# Side-chain chemistry of a minibinder against a Myxococcia cupin

The site studied on this cupin type-2 domain-containing protein from Myxococcia posed a mixed chemical problem. Its strands offered nonpolar surface and backbone hydrogen-bonding groups, while its loops set acidic side chains among prolines and aromatic rings. A binder had to cover the nonpolar patches without leaving the polar groups unpaired.

Target sequence: MGRAIIMHIDEAPWVRGGPKNEADYPDGGGQLVGDLEKGPWVHVNWLPGGLTAPAHSHDHDEVIYVLEGGFSMGRRKCGPGTVVYLEANTRYGFEVWPEGVRFLNIRQGLARYAEVGKEARNPYEDD

Starting 83-residue minibinder: MTIEEVIAELERKFAEFKKLAKAWREFGAKVEREVKGAGKKKAAALRKALKAMSIEHFRRGQDITALQIFLLIMEKRKEAAEQ

Predicted complex (target, then binder):
């Protein structure tokens, strides 16, 4: 039997860092609304201004919806309202705008991170 | 690794992450001041160094996220095994 999970993002647990503008979490945070093991993963992240994400990929399709601030992917400026759909194993990088970025991020499930030229893996994952 | 060992490791990673984030911000302010009067070659070197720090910050954030997820899965599996 399926179910609905409904919450305001302010109620969602932090899985990385914490709220923006708090001294203990100066450099990012992520909140999760999904089932950790079953997916889809639904999370809201914020990243600090000036951060560079080098070219990397994830092994699941990924959707990003920019809520506040933004980032640039090459020449493409991605401000609020931008939807980015990334097929699994698509390489991308970005530079966060000076004011930072807050975005909704949805993945099919647990995703493994890989930089260019490296195999995707989670170093802590069990076989 | 035990759950306690993972928690301790996560705490060490967060502590180092905070220190490096501070160093990144301080170096950013220094770069901003120095590029105003720098020649082209020096300005490029300063910006390259600052970018390298921001990339390291991103990588460490990914590693912390991976370890936190691993901890949450470990905790969930322990609860299931105890029922």
């Amino acid at each position: 039997m399926g179910r609905a999970i409904i919450m305001h993002i302010d109620e969602a647990p932090w899985v990385r860092g914490g709220p923006k503008n708090e001294a203990d979490y100066p450099d990012g945070g992520g909140q999760l609304v999904g089932d950790l093991e079953k997916g889809p993963w639904v999370h809201v992240n914020w990243l600090p201004g000036g951060l560079t994400a080098p070219a990397h990929s994830h092994d699941h399709d990924e959707v990003i919806y920019v809520l506040e601030g933004g980032f640039s992917m090459g020449r493409r400026k991605c401000g609020p309202g931008t939807v980015v759909y990334l097929e699994a194993n698509t390489r991308y990088g970005f530079e966060v705008w000076p004011e930072g970025v807050r975005f909704l991020n949805i993945r099919q499930g647990l995703a493994r991170y890989a930089e260019v030229g490296k195999e995707a893996r989670n170093p802590y994952e069990d076989d | 690794m035990t759950i306690e060992e993972v928690i301790a490791e996560l705490e060490r990673k967060f502590a180092e992450f905070k220190k490096l984030a501070k160093a990144w911000r301080e170096f950013g302010a220094k770069v901003e001041r120095e590029v105003k009067g720098a020649g082209k070659k020096k300005a490029a070197a300063l910006r390259k160094a600052l970018k390298a720090m921001s990339i390291e910050h991103f990588r460490r954030g990914q590693d912390i996220t991976a370890l936190q997820i691993f901890l949450l899965i470990m905790e969930k599996r322990k609860e299931a095994a105890e029922q």

The binder met the site with two helices, and each step introduced mutations into the current lead, the best design to that point. All structures and outcomes were computed; none was measured in an assay.

## Step 1: Alanine in place of Ser54, lysine in place of Ala66

Against the target, Ala54 with Lys66 made for a far worse predicted binder. In helix 2, Ser54 had hydrogen-bonded to target Thr52, and Ala66 had rested against target Tyr124. No reliable pose emerged, so the missing hydroxyl and the added bulk and charge were both only possible causes.

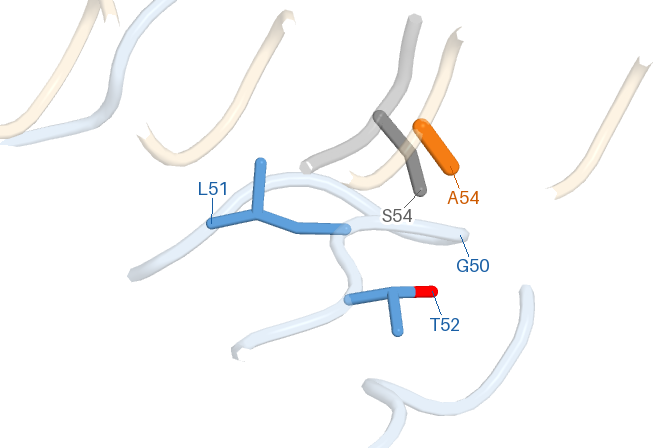
Alanine in place of binder Ser54 near target Gly50, Leu51 and Thr52, with the old side chain gray, the new one orange and target residues blue. These views use one predicted model apiece and draw its polar contacts as dashes; the text goes by what most predictions agree on, which may be fewer bonds.

## Step 2: Phenylalanine in place of Lys51, valine in place of Ile69

Under Phe51 and Val69, predicted binding was much worse. Phe51 still touched target Thr52 but could not reproduce the lysine's salt bridge to target Glu95. Val69 kept its contact with target Trp41 and added Leu36. The lost charge pair was the more visible defect, though neither mutation was isolated.

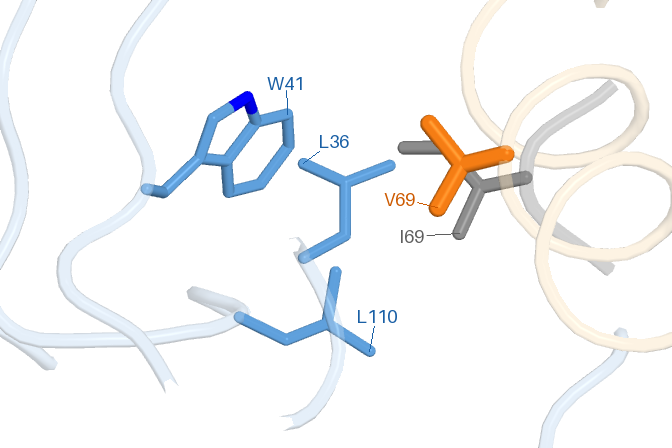
Valine in place of binder Ile69, with target Leu36, Trp41 and Leu110.

## Step 3: Methionine in place of Lys51, isoleucine in place of Leu72

The Met51 and Ile72 variant was predicted to lose much of its affinity, and its placement was uncertain. Methionine again removed the charge facing target Glu95, while isoleucine put a branch, less favorable in helices, where Leu72 had met target Leu36. Either could have contributed.

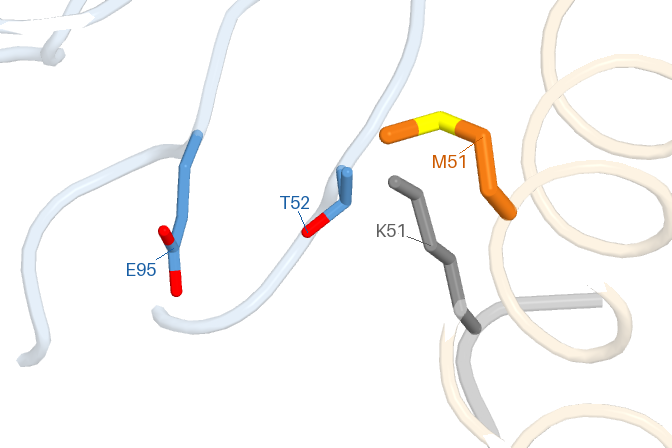
Methionine in place of binder Lys51, with target Thr52 and Glu95.

## Step 4: Proline in place of Arg25, glycine in place of Leu72

Compared with the current lead, Pro25 and Gly72 produced far looser predicted binding. The salt bridge from Arg25 in helix 1 to target Asp27 disappeared, as did the packing of Leu72 against target Leu36. Neither replacement held a stable contact, and both residue types tend to destabilize helices.

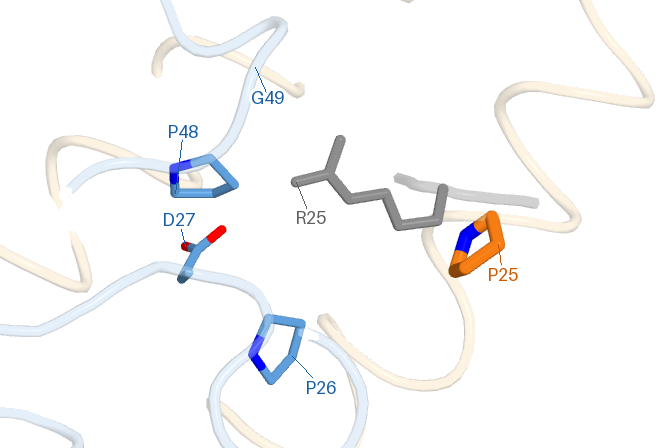
Proline in place of binder Arg25, with target Pro26, Asp27, Pro48 and Gly49.

## Step 5: Arginine in place of Gln68, lysine in place of Ile73

When introduced together, Arg68 and Lys73 improved predicted binding, and the variant became the current lead. Lys73 kept the isoleucine's contact with target Glu37 and added a salt bridge to Glu125, plausibly suiting these acidic loops. Arg68 only grazed target Val15 and Arg16, whereas glutamine had lain against Val15. Helix 1 also settled against target Pro26, so the gain had several possible sources.

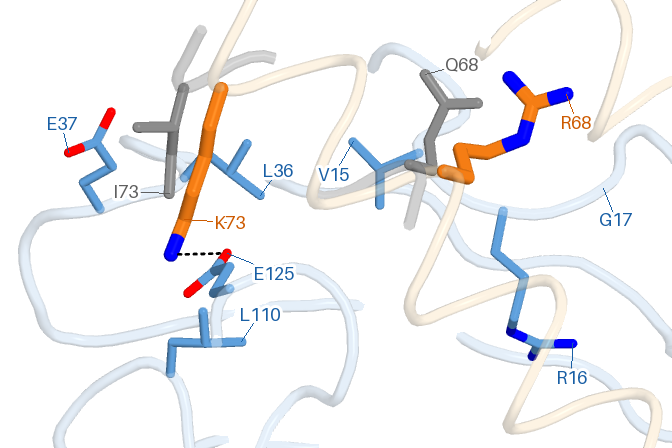
Arginine in place of binder Gln68 and lysine in place of Ile73, with target Val15, Arg16, Glu37 and Glu125.

## Step 6: Methionine in place of Asp63, tyrosine in place of Ala66

Met63 with Tyr66 made for a much poorer predicted binder, with no dependable pose. Asp63 had hydrogen-bonded to target Tyr124, and Ala66 had touched that ring while making a backbone hydrogen bond to target Asn122. Losing the carboxylate, or crowding this loop with another ring, may have been responsible.

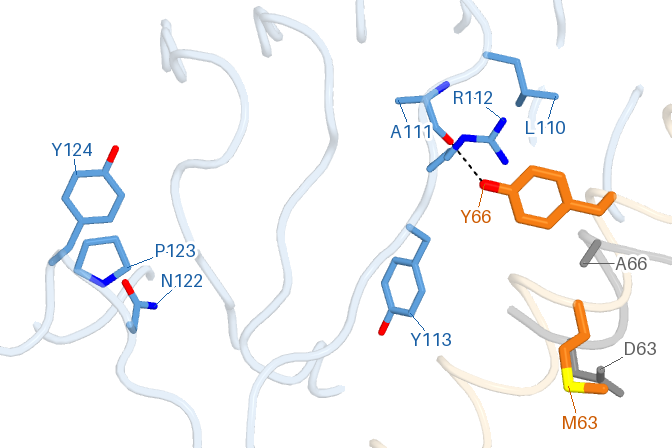
Methionine in place of binder Asp63 and tyrosine in place of Ala66, with target Asn122, Pro123 and Tyr124.

## Step 7: Glutamate in place of Lys18, valine in place of Ile55

With Glu18 and Val55, modelled binding was far worse. Lys18 had lain against target Asp24 and Pro26; glutamate paired with target Lys20 but brought negative charge close to Asp27. Val55 preserved the contacts with target Thr52 and Pro54, leaving repulsion at position 18 the likelier explanation.

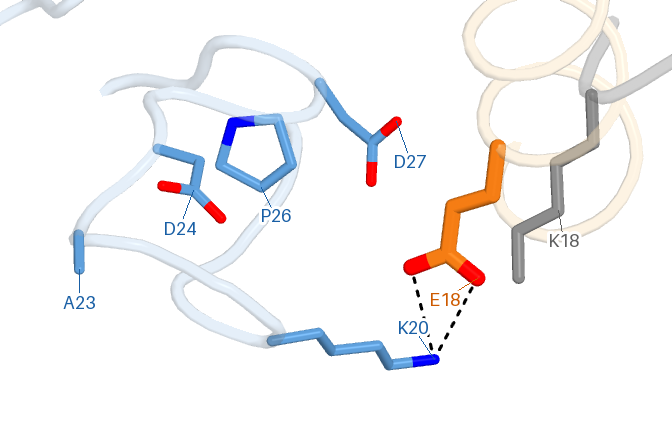
Glutamate in place of binder Lys18, with target Lys20, Asp24, Pro26 and Asp27.

## Step 8: Tyrosine in place of Phe14, aspartate in place of Ala66

The Tyr14 and Asp66 variant was predicted to gain affinity and was carried forward. Tyr14 retained the ring contacts with target Tyr25 and Pro26 and added a hydrogen bond to Asp27, which phenylalanine could not donate. Asp66 extended its packing from target Tyr124 to Asn122 and Pro123, showing that this position could hold more than alanine. Binder Arg68 also bonded to the backbone of target Trp14. The individual contributions remained unresolved.

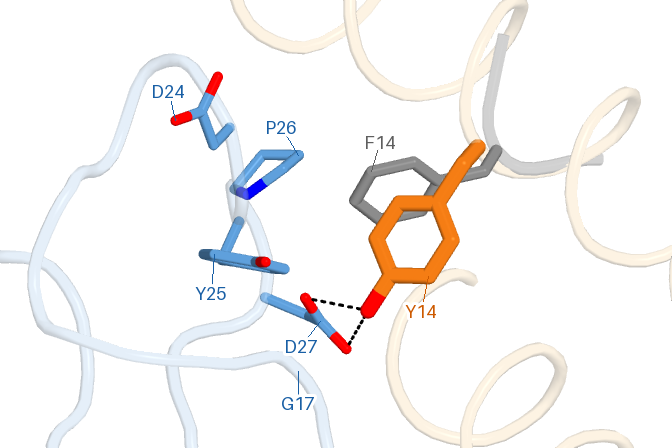
Tyrosine in place of binder Phe14, with target Tyr25, Pro26 and Asp27.

## Step 9: Leucine in place of Phe17, isoleucine in place of Lys73

Leu17 and Ile73 produced tighter predicted binding and defined the new lead. Leucine covered target Pro26 and Asp27 as phenylalanine had. The restored isoleucine gave up the salt bridge to target Glu125 but lay against Leu36 as well as Glu37, while binder Lys76 gained a bridge to Glu37. Lys73 was therefore dispensable here, which hinted that Arg68 had mattered in step 5.

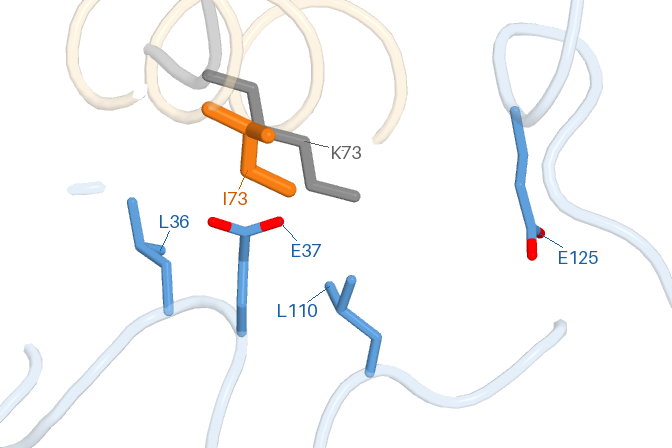
Isoleucine in place of binder Lys73, with target Leu36, Glu37 and Glu125.

## Step 10: Histidine in place of Arg25, threonine in place of Gln62

Introducing His25 and Thr62 impaired predicted binding. In the current lead, Arg25 paired with target Glu22 and hydrogen-bonded to the Gly49 backbone; the shorter, largely neutral histidine did neither. Position 62 only brushed target Tyr113 before and after, so the arginine was probably the greater loss.

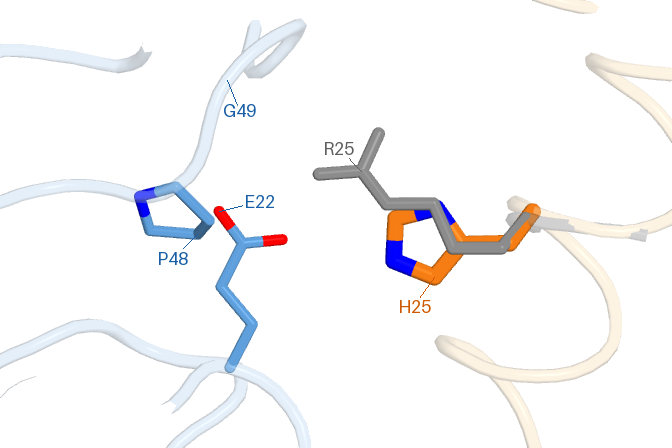
Histidine in place of binder Arg25, with target Glu22, Pro48 and Gly49.

## Step 11: Histidine in place of Arg59, tryptophan in place of Ile73

His59 with Trp73 made for a worse predicted binder. Histidine reduced the salt bridge with target Glu115 to a hydrogen bond. Trp73 left target Leu36 and Glu37 for Tyr124, and binder Phe70 lost its contact with that ring, suggesting displacement by the bulky indole. Binder Arg77 also parted from target Glu37.

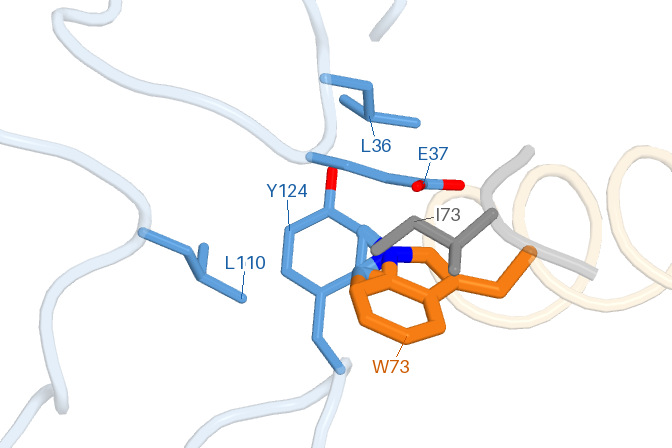
Tryptophan in place of binder Ile73, with target Leu36, Glu37 and Tyr124.

## Step 12: Glycine in place of Asp63, tyrosine in place of Phe70

Under Gly63 and Tyr70, predicted binding was much worse. Glycine forfeited the hydrogen bond to target Tyr124. Tyr70 stayed against that ring and bonded to target Asp126, but the pose shifted, and binder Trp24 left target Gly50 and Leu51. As in step 6, the result was consistent with Asp63 helping to position the binder.

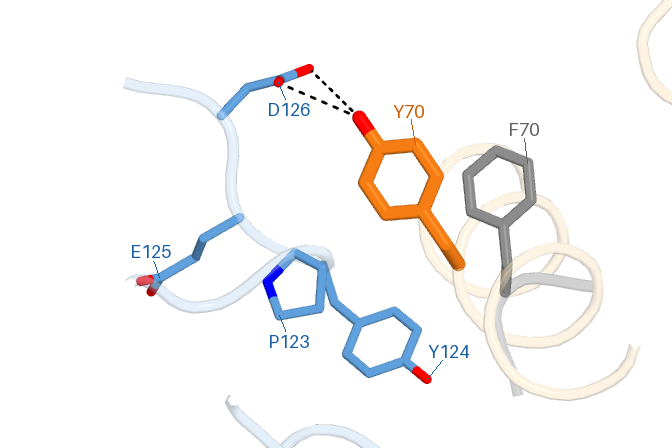
Tyrosine in place of binder Phe70, with target Tyr124 and Asp126.

## Step 13: Tryptophan in place of Leu17, methionine in place of Trp24

The Trp17 and Met24 variant was expected to lose affinity heavily and could not be placed with confidence. Leu17 had covered target Pro26 and Asp27, and Trp24 had covered target Gly50 and Leu51. The mutations may have overfilled the first site or deprived the second of a broad, flat partner.

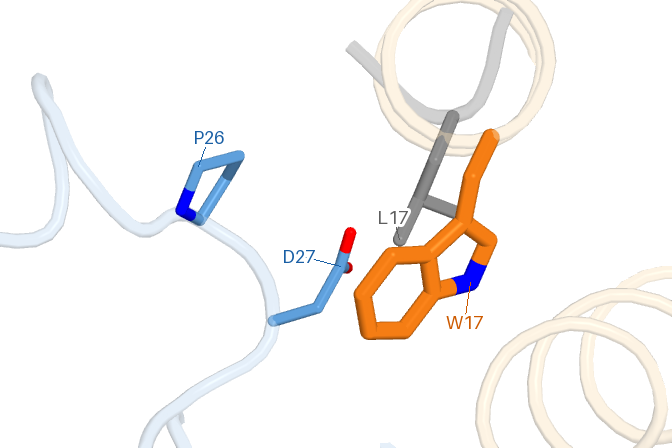
Tryptophan in place of binder Leu17, with target Pro26 and Asp27.

## Step 14: Alanine in place of Tyr14, glutamine in place of Phe58

Ala14 and Gln58 produced far looser predicted binding. Alanine abandoned target Tyr25, Pro26 and Asp27. Gln58 stayed on the target strand at Thr52 and Ala53 but lacked phenylalanine's contacts with Pro54 and Phe94. Both mutations removed aromatic surface, and binder Arg68 also lost its backbone hydrogen bonds to the target.

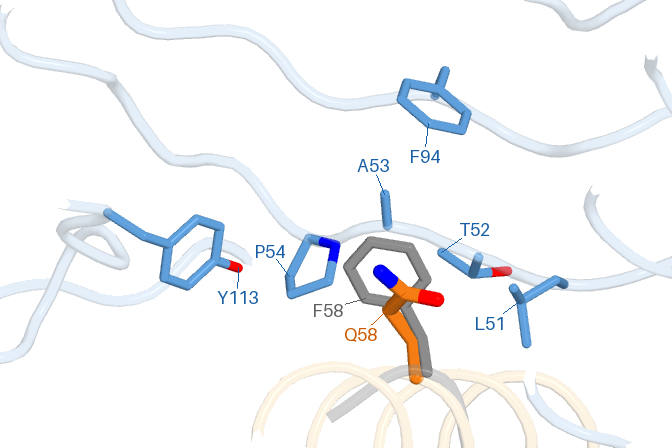
Glutamine in place of binder Phe58, with target Thr52, Ala53, Pro54 and Phe94.

## Step 15: Arginine in place of Leu17, phenylalanine in place of Trp24

In this binder, Arg17 and Phe24 severely impaired predicted binding. Arginine kept leucine's contacts and formed a salt bridge with target Asp27, but binder Tyr14 lost its hydrogen bond there, perhaps through competition. Phe24 merely skimmed target Gly50 and missed Leu51, suggesting that the smaller ring could not substitute for tryptophan.

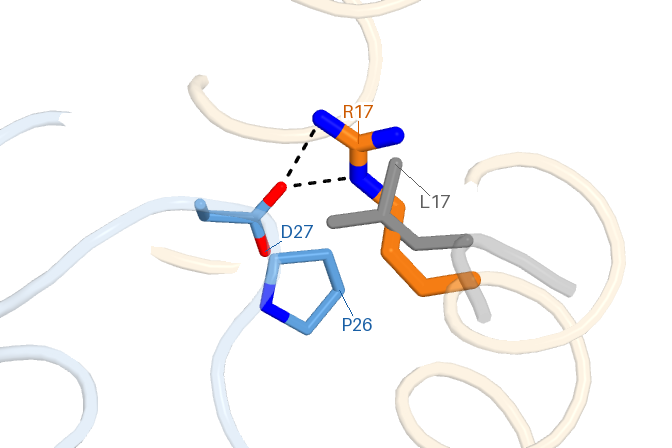
Arginine in place of binder Leu17, with target Pro26 and Asp27.

## Step 16: Glutamine in place of Leu17, methionine in place of Arg77

Gln17 with Met77 made for a far weaker predicted binder. Glutamine retained target Pro26 but lost Asp27, and methionine gave up the salt bridge to target Glu37. A polar amide may have suited the proline surface poorly, although the lost charge could equally have explained the decline.

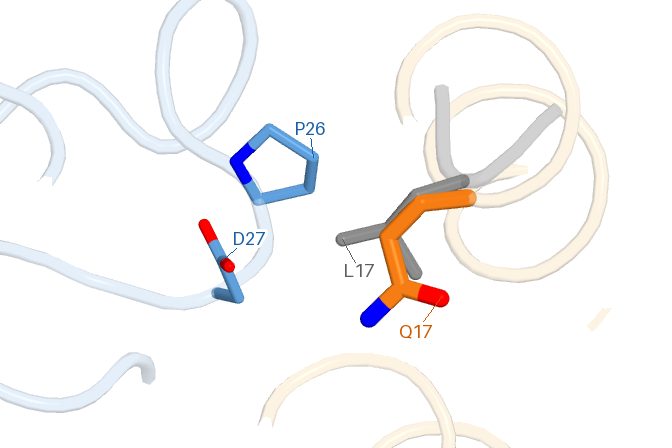
Glutamine in place of binder Leu17, with target Pro26 and Asp27.

## Step 17: Alanine in place of Ile55, serine in place of Lys76

Under Ala55 and Ser76, predicted binding was essentially unaffected, and the current lead was retained. Alanine kept target Pro54 but lost Thr52, while serine relinquished the salt bridges to target Asp35 and Glu37. These contacts appeared expendable, though new packing of binder Phe58 against target Leu51 and His56 may have compensated.

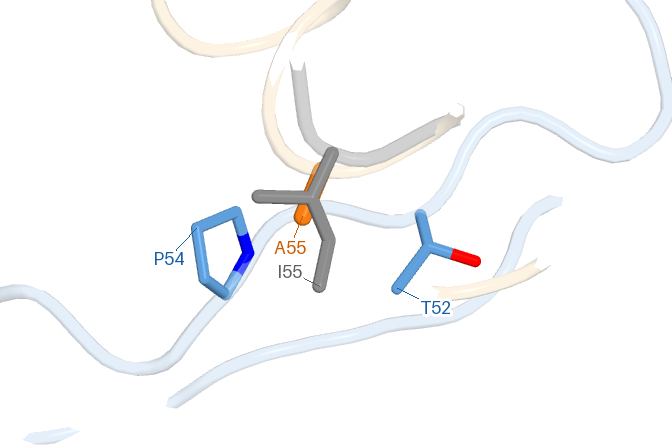
Alanine in place of binder Ile55, with target Thr52 and Pro54.

## Step 18: Histidine in place of Ser54, proline in place of Arg68

The His54 and Pro68 variant was predicted to suffer a large loss of affinity, and no credible pose was obtained. The small Ser54 had bonded to target Gly50 and Thr52, where histidine might not fit. Proline could not reproduce arginine's hydrogen bonds to the backbone of target Trp14 and Gly17, and risked kinking helix 2.

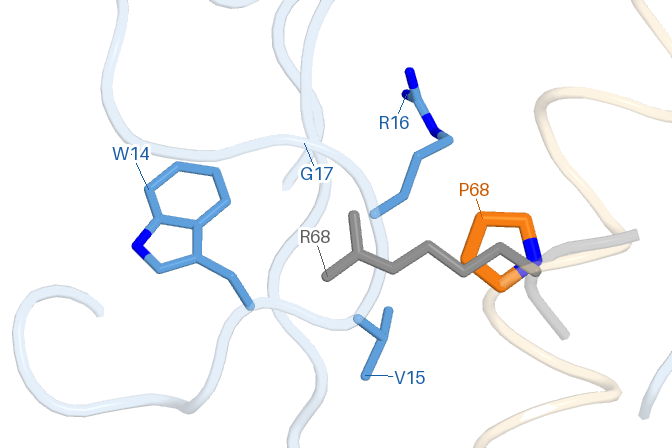
Proline in place of binder Arg68, with target Trp14, Val15, Arg16 and Gly17.

## Step 19: Methionine in place of Ile55, aspartate in place of Phe58

Met55 and Asp58 produced much looser predicted binding. Methionine kept target Pro54 and exchanged Thr52 for Arg91. Asp58 hydrogen-bonded to target His56 but abandoned Thr52, Ala53, Pro54 and Phe94. Since position 55 had tolerated alanine, replacing a nonpolar ring with a carboxylate was the more probable cause.

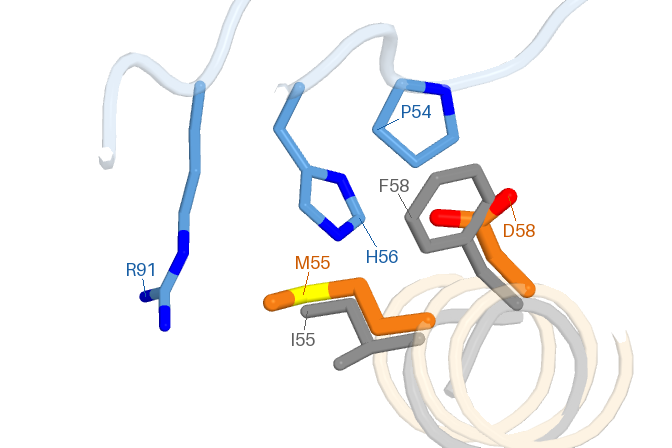
Methionine in place of binder Ile55 and aspartate in place of Phe58, with target Pro54, His56 and Arg91 and the old binder laid onto the new pose.

## The resulting design

The lead from step 9 was the best overall, with a confidently modelled interface and far better predicted binding than the start. It carried tyrosine in place of Phe14, leucine in place of Phe17, aspartate in place of Ala66 and arginine in place of Gln68.

Final sequence: MTIEEVIAELERKYAELKKLAKAWREFGAKVEREVKGAGKKKAAALRKALKAMSIEHFRRGQDITDLRIFLLIMEKRKEAAEQ

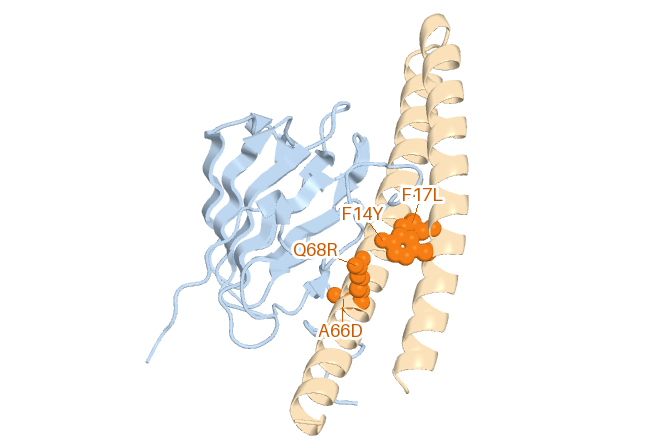
The final complex, with the target pale blue, the binder pale orange and side chains that differ from the start as orange spheres.

## What the target asked of a binder

Because mutations came in pairs, preferences at single positions remained inferences. In helix 1, the predictions favored a hydrogen-bonding aromatic at 14 and a medium-sized nonpolar residue at 17 against target Pro26 and Asp27, tryptophan at 24 over target Gly50 and Leu51, and positive charge at 18 and 25 beside the acidic loop.

In helix 2, they favored a small hydroxyl at 54 and phenylalanine at 58 on the strand around target Thr52, aspartates at 63 and 66 beside target Tyr124, and arginine at 68 along the backbone from target Trp14 to Gly17. Aliphatic residues at 69, 72 and 73 suited the region around target Leu36 and Trp41. Basic residues at 51, 59 and 77 seemed worth keeping, whereas positions 55 and 76 were more forgiving.

The predictions disfavored proline or glycine in the helices, an acid at 18, polar replacements at 17 or 58, and bulky rings at 54, 66 or 73. A new salt bridge or hydrogen bond was generally not enough when established packing was lost with it.